Scientist: The target is the FAD assembly factor SdhE from Pseudomonadota: MTEIQFKRARWRSRRGMRELDVLLNRFIDTHYKDLSAVTRNAFDALLKESDIDLYAWLTGRTAPSNAEFRLLVALIRGCSN

The starting antibody Fv, numbered sequentially along each chain, is: VH: QVQLTESGPGLVAPSQSLSITCTVSGFSLANYDIHWVRQPPGKGLEWLVVIRYDGGQFYNSALKSRLSISKDNSKSQVFLKMNSLQTDDTAMYYCARAVLMDYWGQGTTLTVSS VL: DIELTQSPATLSVTPGDSVSLSCRASQSVDDDLHWYQQKSHESPRLLIKYEDVRESGIPSRFSGSGSGTDFTLSINSVETEDFGMYFCQQSDTRLNTFGGGTKLEIK

Backbone model:
Amino acid sequence: MTEIQFKRARWRSRRGMRELDVLLNRFIDTHYKDLSAVTRNAFDALLKESDIDLYAWLTGRTAPSNAEFRLLVALIRGCSN
Amino acid sequence: QVQLTESGPGLVAPSQSLSITCTVSGFSLANYDIHWVRQPPGKGLEWLVVIRYDGGQFYNSALKSRLSISKDNSKSQVFLKMNSLQTDDTAMYYCARAVLMDYWGQGTTLTVSS
Amino acid sequence: DIELTQSPATLSVTPGDSVSLSCRASQSVDDDLHWYQQKSHESPRLLIKYEDVRESGIPSRFSGSGSGTDFTLSINSVETEDFGMYFCQQSDTRLNTFGGGTKLEIK
Repeated sequence: MTEIQFKRARWRSRRGMRELDVLLNRFIDTHYKDLSAVTRNAFDALLKESDIDLYAWLTGRTAPSNAEFRLLVALIRGCSN
Repeated sequence: QVQLTESGPGLVAPSQSLSITCTVSGFSLANYDIHWVRQPPGKGLEWLVVIRYDGGQFYNSALKSRLSISKDNSKSQVFLKMNSLQTDDTAMYYCARAVLMDYWGQGTTLTVSS
Repeated sequence: DIELTQSPATLSVTPGDSVSLSCRASQSVDDDLHWYQQKSHESPRLLIKYEDVRESGIPSRFSGSGSGTDFTLSINSVETEDFGMYFCQQSDTRLNTFGGGTKLEIK
């Protein structure tokens, strides 16, 4: 994992929406560096999704159809402990 | 349904102060950043200021001495104040939300003229 | 501060033409470069985010490319509804910059 990849993911996790900023920034600051390369690349792709979809997924209102995103959403939601 | 609506005085004399309001619905100002952007007639967009959901404020450095922003979350209103108006402050003024500015108001025209 | 320079200032084209609009940043913005469309008498609309990701509802004839300092918005087979202004933007929670815009007009 490169420092460039981490900085980019952290930057893109800043959405200007309080609840998303809290969930995404906590996860990235505590877990991103420990993810596998495959999971980090999937997380980077997740960050390109809309704020509406991310909010609905991360609060449990809906689930993404993409299987890799479903696993990521579960990981991010579990980080709230 | 997400909406942002700007309102202001329309016409103001030079050297006076402006106050413009952005009224929002369909979301809480406690949860979203709000930006102000202006567009002079026939020209491009100029970013002015952001007020963050937590109250943090960041200004366009060229205009900072004349601008202030505040909000009232309970009224769903954001307030932009600009002092020492000149004719080149004539523009359409927009508010928009979030980092990617996914929703914009319709804009309100300010004309600075004697 | 980051400056964004758009070129050309105006493109005059016939519907069906394919066009490219350029945005150059004064320093690297990575792929945190976004494109907005503004039709006459309307508010700007987010078109492309993160250099090459279309916003929901944007037709596939719009595409973005580039990285670092040089970015391009491409419109394949311009339609009459596409005429208007196009702006690039770099985004930040604390600082934002728009380019000067490119006007796409009917020839």

Colleague: All the structures and binding outcomes here are computed by a model, not measured.

Scientist: Take asparagine in place of light Asp32, which forms a salt bridge with target Arg12, and alanine in place of light Val53, which rests against target Lys48. Can these changes be regarded as beneficial?

Colleague: Yes, they are predicted to be beneficial, and this mutant becomes the current lead. Light Asn32 lies against target Trp11 instead. Light Ala53 still meets target Lys48, which gains a salt bridge with light Asp52. The smaller alanine may make room for that pairing, but either change could be responsible.

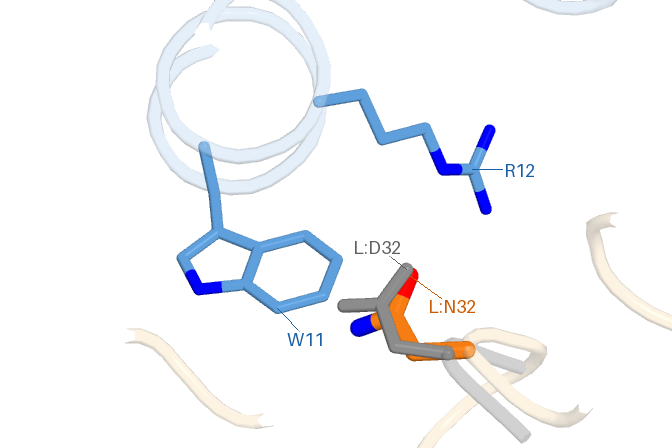
Asparagine in place of light Asp32 near target Trp11 and Arg12, with the old side chain gray, the new one orange and target residues blue. Each close-up shows one of several predicted models, with close polar atoms joined by dashes; the text counts only contacts that most of the models share.

Scientist: What is the verdict on glutamate in place of light Asp31, which pairs with target Arg12, and aspartate in place of light Ser91, which grazes target Trp11?

Colleague: Beneficial, by prediction, so both are carried forward. Light Glu31 only brushes target Arg8 and Arg12, but light Asp30 and Asn32 now hydrogen-bond to that Arg12. Light Asp91 makes a backbone hydrogen bond with target Trp11 and a salt bridge with target Arg14. The added acid plausibly suits this arginine-rich stretch.

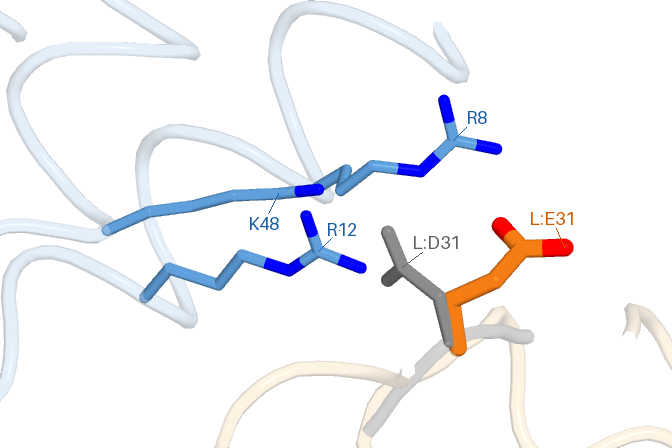
Glutamate in place of light Asp31, with target Arg8, Arg12 and Lys48.

Scientist: Consider glutamine in place of heavy Ala30, which hardly reaches target Arg18, and phenylalanine in place of light Tyr50, which lies against target Arg12 and Lys48. Does the mutant hold on as well as before?

Colleague: Yes, just as well in the model, so the current lead stays. Heavy Gln30 remains peripheral, and light Phe50 keeps both contacts, suggesting that the ring matters more than the hydroxyl.

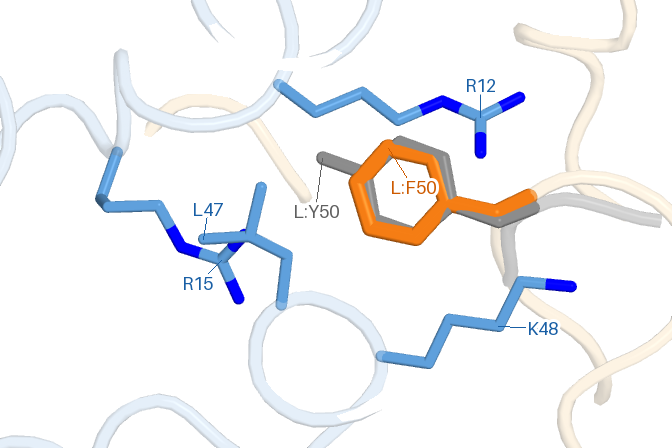
Phenylalanine in place of light Tyr50, with target Arg12, Arg15, Leu47 and Lys48.

Scientist: Now aspartate in place of heavy Val99, which sits against target Arg14 and Arg15 and bonds to the latter's backbone, and tyrosine in place of light Asp92, which skims target Trp11. Is that an improvement?

Colleague: No, it is a large predicted step backward. Heavy Asp99 and Asp33 pair with target Arg14, which now lies beside the positive heavy Arg52. Salt bridges from heavy Arg52 to target Asp21 and from light Asp91 to target Arg14 disappear. The new acid may draw that arginine somewhere disruptive, though light Tyr92, still barely in contact, could contribute.

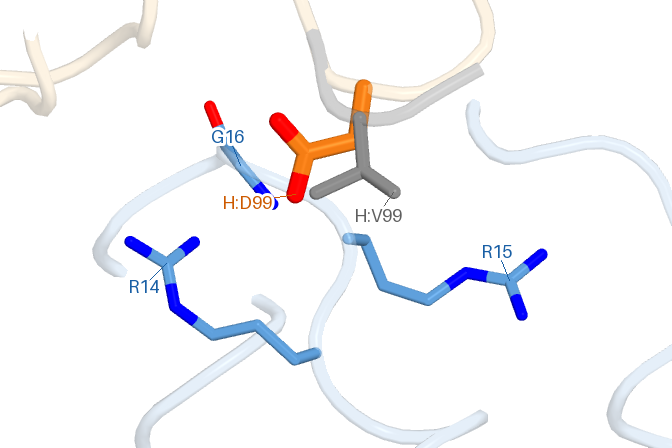
Aspartate in place of heavy Val99, with target Arg14, Arg15 and Gly16.

Scientist: Suppose we have serine in place of light Asp92, at the edge of target Trp11, and isoleucine in place of light Leu95, which has no steady target contact. Would that be preferred?

Colleague: Yes, it is expected to bind better and becomes the current lead. Neither new residue adds a contact, but heavy Tyr103 now meets target Ile52. The contacts don't explain how that arises; the loops may settle differently.

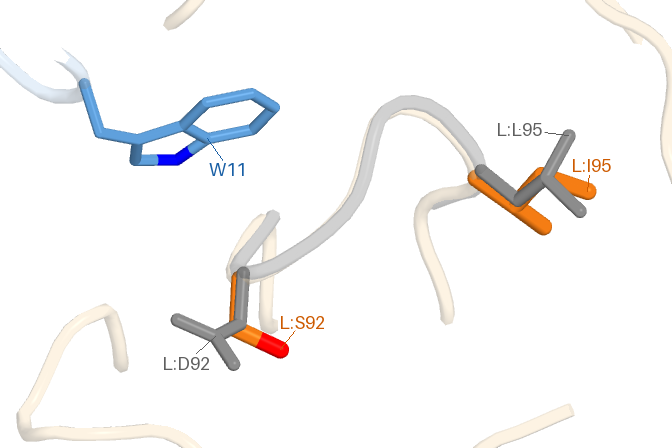
Serine in place of light Asp92 and isoleucine in place of light Leu95, with target Trp11.

Scientist: Heavy Asn31 lies against target Arg18 and hydrogen-bonds to it, partly backbone to backbone, while heavy Gln57 has no lasting contact. Is binding gained or reduced with aspartate in place of Asn31 and threonine in place of Gln57?

Colleague: Neither; predicted binding is about unchanged, and the current lead stands. Heavy Asp31 keeps the backbone bond and forms a salt bridge with target Arg18, while heavy Thr57 stays out of contact. The charge pair may be worth little more than the contacts it replaces.

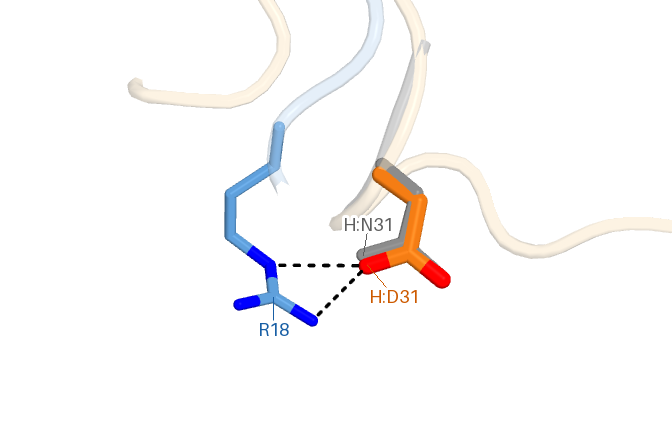
Aspartate in place of heavy Asn31, with target Arg18.

Scientist: Take aspartate in place of heavy Asn31 again, now with aspartate in place of light Asn32, which hydrogen-bonds to target Arg12. Can this pair be regarded as beneficial?

Colleague: No, it is computed to be detrimental. Heavy Asp31 pairs with target Arg18 as before. Light Asp32 and Glu31 both form salt bridges with target Arg12, while light Asp30 loses its backbone bond there. Since the heavy change seemed harmless earlier, the likelier cause is light Asp32, perhaps because it makes three acids in a row.

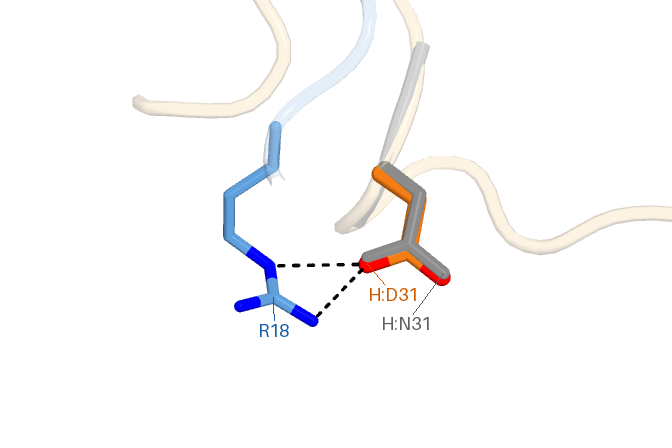
Aspartate in place of heavy Asn31, shown beside target Arg18.

Scientist: Your verdict on threonine in place of light Asp91, whose remaining contact is the backbone bond with target Trp11, and tyrosine in place of light Arg94, which sits near the like-charged target Arg14?

Colleague: Neutral in the predictions, so neither is kept. Light Thr91 preserves the backbone bond, and light Tyr94 lies against target Trp11 and Arg14. Removing the repulsion might help, but dropping a nearby acid may cancel that.

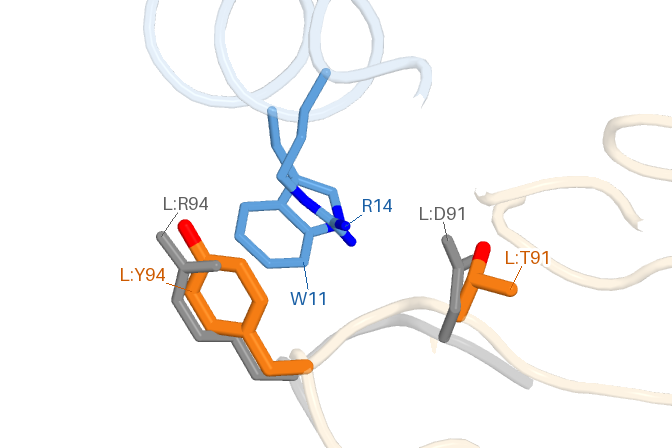
Tyrosine in place of light Arg94 and threonine in place of light Asp91, with target Trp11 and Arg14.

Scientist: Next is histidine in place of heavy Tyr32, which rests on target Met17, and threonine in place of heavy Asp33, which hugs target Gly16 and shares a backbone bond with it. Does it hold on as well?

Colleague: No, it is predicted to hold on far less well. The contacts persist, and heavy Thr33 even adds a hydrogen bond to the target Gly16 backbone, so they don't explain the drop. Losing an acid beside this basic loop could matter, as could the more polar ring.

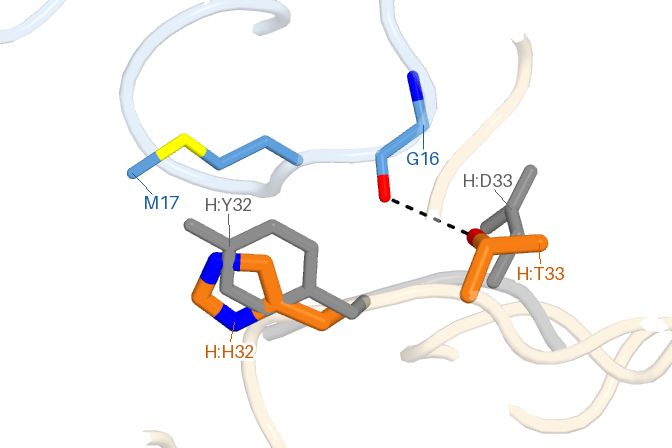
Threonine in place of heavy Asp33 and histidine in place of heavy Tyr32, with target Gly16 and Met17.

Scientist: Is leucine in place of light Ser92, with isoleucine in place of light Thr93, an improvement? Both old residues only graze target Trp11.

Colleague: No, the model makes it a big step backward. Neither new side chain engages that tryptophan more closely. Light Tyr50 gains a hydrogen bond to target Arg15, and light Asp30 loses its bond to target Arg12. Hydrophobic bulk with nowhere to bury itself may unsettle the loop.

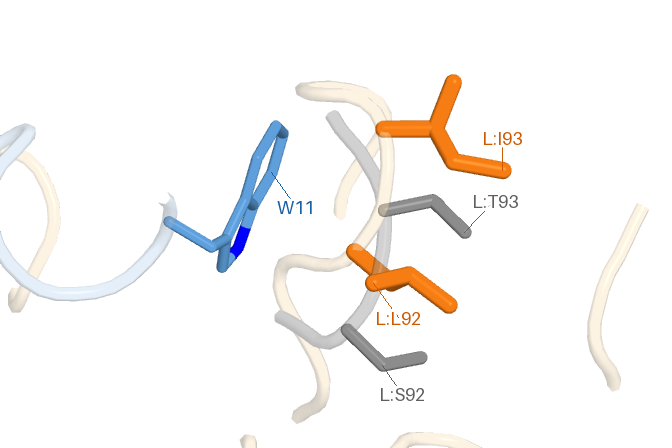
Leucine in place of light Ser92 and isoleucine in place of light Thr93, with target Trp11.

Scientist: Heavy Tyr53 covers target Gly16, Met17, Arg18 and Asp21, hydrogen-bonding to the last, and light Tyr50 rests on target Arg12 and Lys48. Would aspartate in place of Tyr53 and tryptophan in place of Tyr50 be preferred?

Colleague: No, the current lead is expected to bind far better. Heavy Asp53 pairs with target Arg14 but loses the broad packing and faces the negative target Asp21, whose salt bridge with heavy Arg52 breaks. Light Trp50 keeps its contacts and adds target Leu47, although light Asp30 lets go of target Arg8. The heavy change looks the likelier cause.

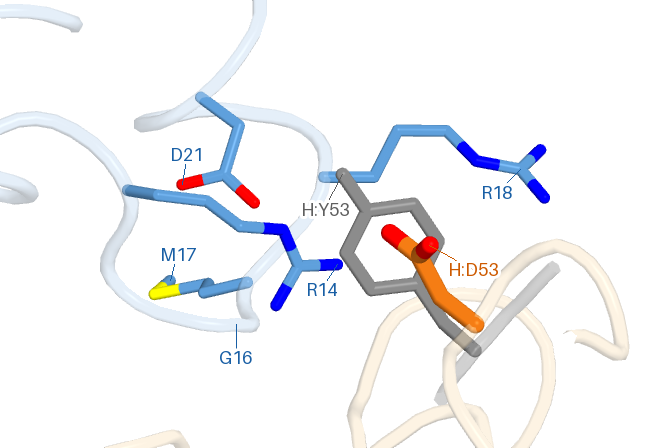
Aspartate in place of heavy Tyr53, with target Arg14, Gly16, Met17, Arg18 and Asp21.

Scientist: Take arginine in place of heavy Tyr32, on target Met17, and glutamate in place of light Asp30, which pairs with target Arg8 and has the backbone bond with target Arg12. Is binding gained or reduced?

Colleague: Sharply reduced, the model says. Heavy Arg32 still meets target Met17, and light Glu30 keeps the salt bridge but not the backbone bond. Heavy Val99 loses its backbone bond with target Arg15, and heavy Tyr103 leaves target Ile52. Extra positive charge near this basic loop may shift the fit.

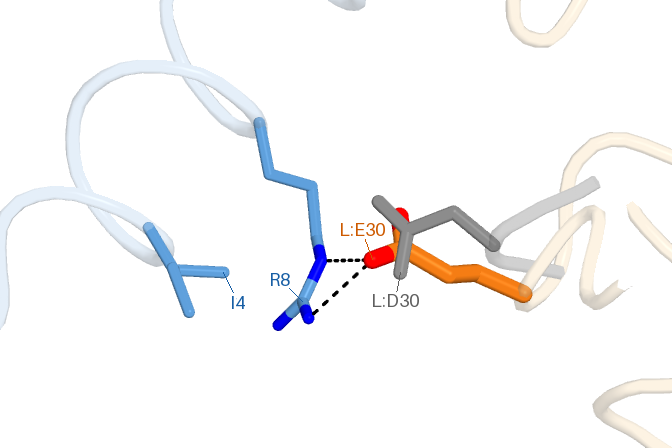
Glutamate in place of light Asp30, with target Ile4 and Arg8.

Scientist: Can glutamine in place of that same light Asp30, with leucine in place of light Arg94 beside target Arg14, be regarded as beneficial?

Colleague: No, the pair is predicted to be inconsequential and isn't kept. Light Gln30 retains the backbone bond, and light Leu94 rests on target Trp11. Light Glu31 takes over the salt bridge with target Arg8, so neighbouring acids appear able to cover for each other.

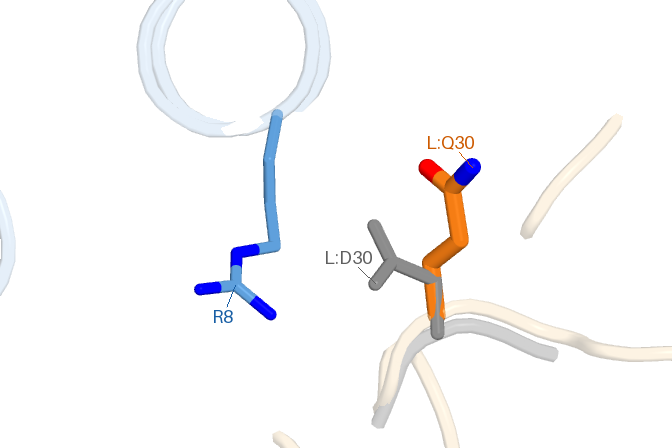
Glutamine in place of light Asp30, with target Arg8.

Scientist: And the verdict on threonine in place of heavy Tyr32, over target Met17, with glutamate again in place of light Asp30, the partner of target Arg8?

Colleague: Neutral as modelled, leaving the current lead unchanged. Heavy Thr32 only brushes target Gly16 and Met17. Light Glu30 has no steady contact, but light Glu31 pairs with target Arg8 and Arg12. The heavy ring thus seems dispensable, and the earlier loss with light Glu30 points toward heavy Arg32.

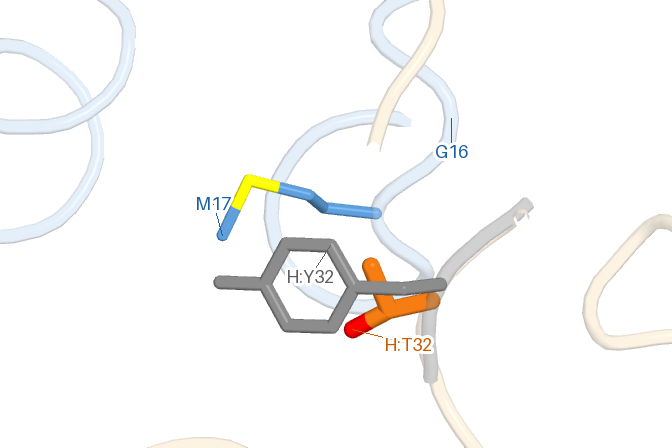
Threonine in place of heavy Tyr32, with target Gly16 and Met17.

Scientist: Consider tyrosine in place of light Asn32, which hydrogen-bonds to target Arg12, and serine in place of light Asp52, which pairs with target Lys48. Does the mutant hold on as well?

Colleague: No, its predicted hold is much weaker. Light Tyr32 lies against target Trp11 and Arg12 and bonds to the target Arg8 backbone, but light Ser52 scarcely reaches target Lys48. Contacts from light Asp30 to target Arg12 and from heavy Tyr103 to target Ile52 vanish. The lost salt bridge, the bulky ring or both could be responsible.

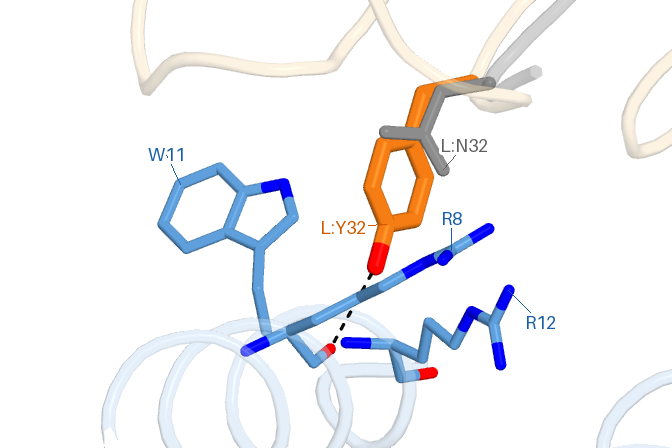
Tyrosine in place of light Asn32, with target Arg8, Trp11 and Arg12.

Scientist: Which design is best overall?

Colleague: The current lead, with light Glu31, Asn32, Ala53, Asp91, Ser92 and Ile95 and the original heavy chain. It is predicted to bind far better than the start, with a confidently modelled interface: VH: QVQLTESGPGLVAPSQSLSITCTVSGFSLANYDIHWVRQPPGKGLEWLVVIRYDGGQFYNSALKSRLSISKDNSKSQVFLKMNSLQTDDTAMYYCARAVLMDYWGQGTTLTVSS VL: DIELTQSPATLSVTPGDSVSLSCRASQSVDENLHWYQQKSHESPRLLIKYEDARESGIPSRFSGSGSGTDFTLSINSVETEDFGMYFCQQDSTRINTFGGGTKLEIK

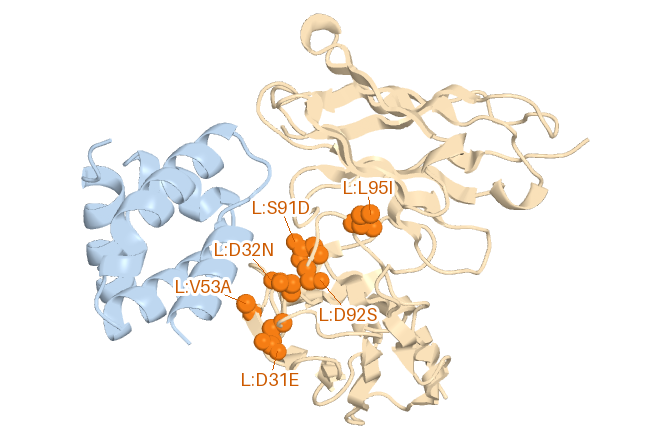
The final complex, with the target pale blue, the binder pale orange and side chains that differ from the start as orange spheres.

Scientist: So what does this target want from a binder?

Colleague: The predictions favor gripping the target's Arg15 to Arg18 backbone through heavy Asn31, Asp33 and Val99, with an aromatic heavy Tyr53 across that stretch and a positive heavy Arg52 against target Asp21. On the light chain, they favor an acid at 30 or 31 for target Arg8, a neutral amide at 32 for target Arg12, a ring at 50 and an acid at 52 for target Lys48, and small polar residues at 92 and 93.

They argue against positive charge at heavy 32, acids at heavy 53 or 99, and bulk at light 32, 92 or 93, though these lessons come from paired changes. However basic the target's surface, a new salt bridge is no guarantee of better predicted binding, especially when it displaces existing contacts.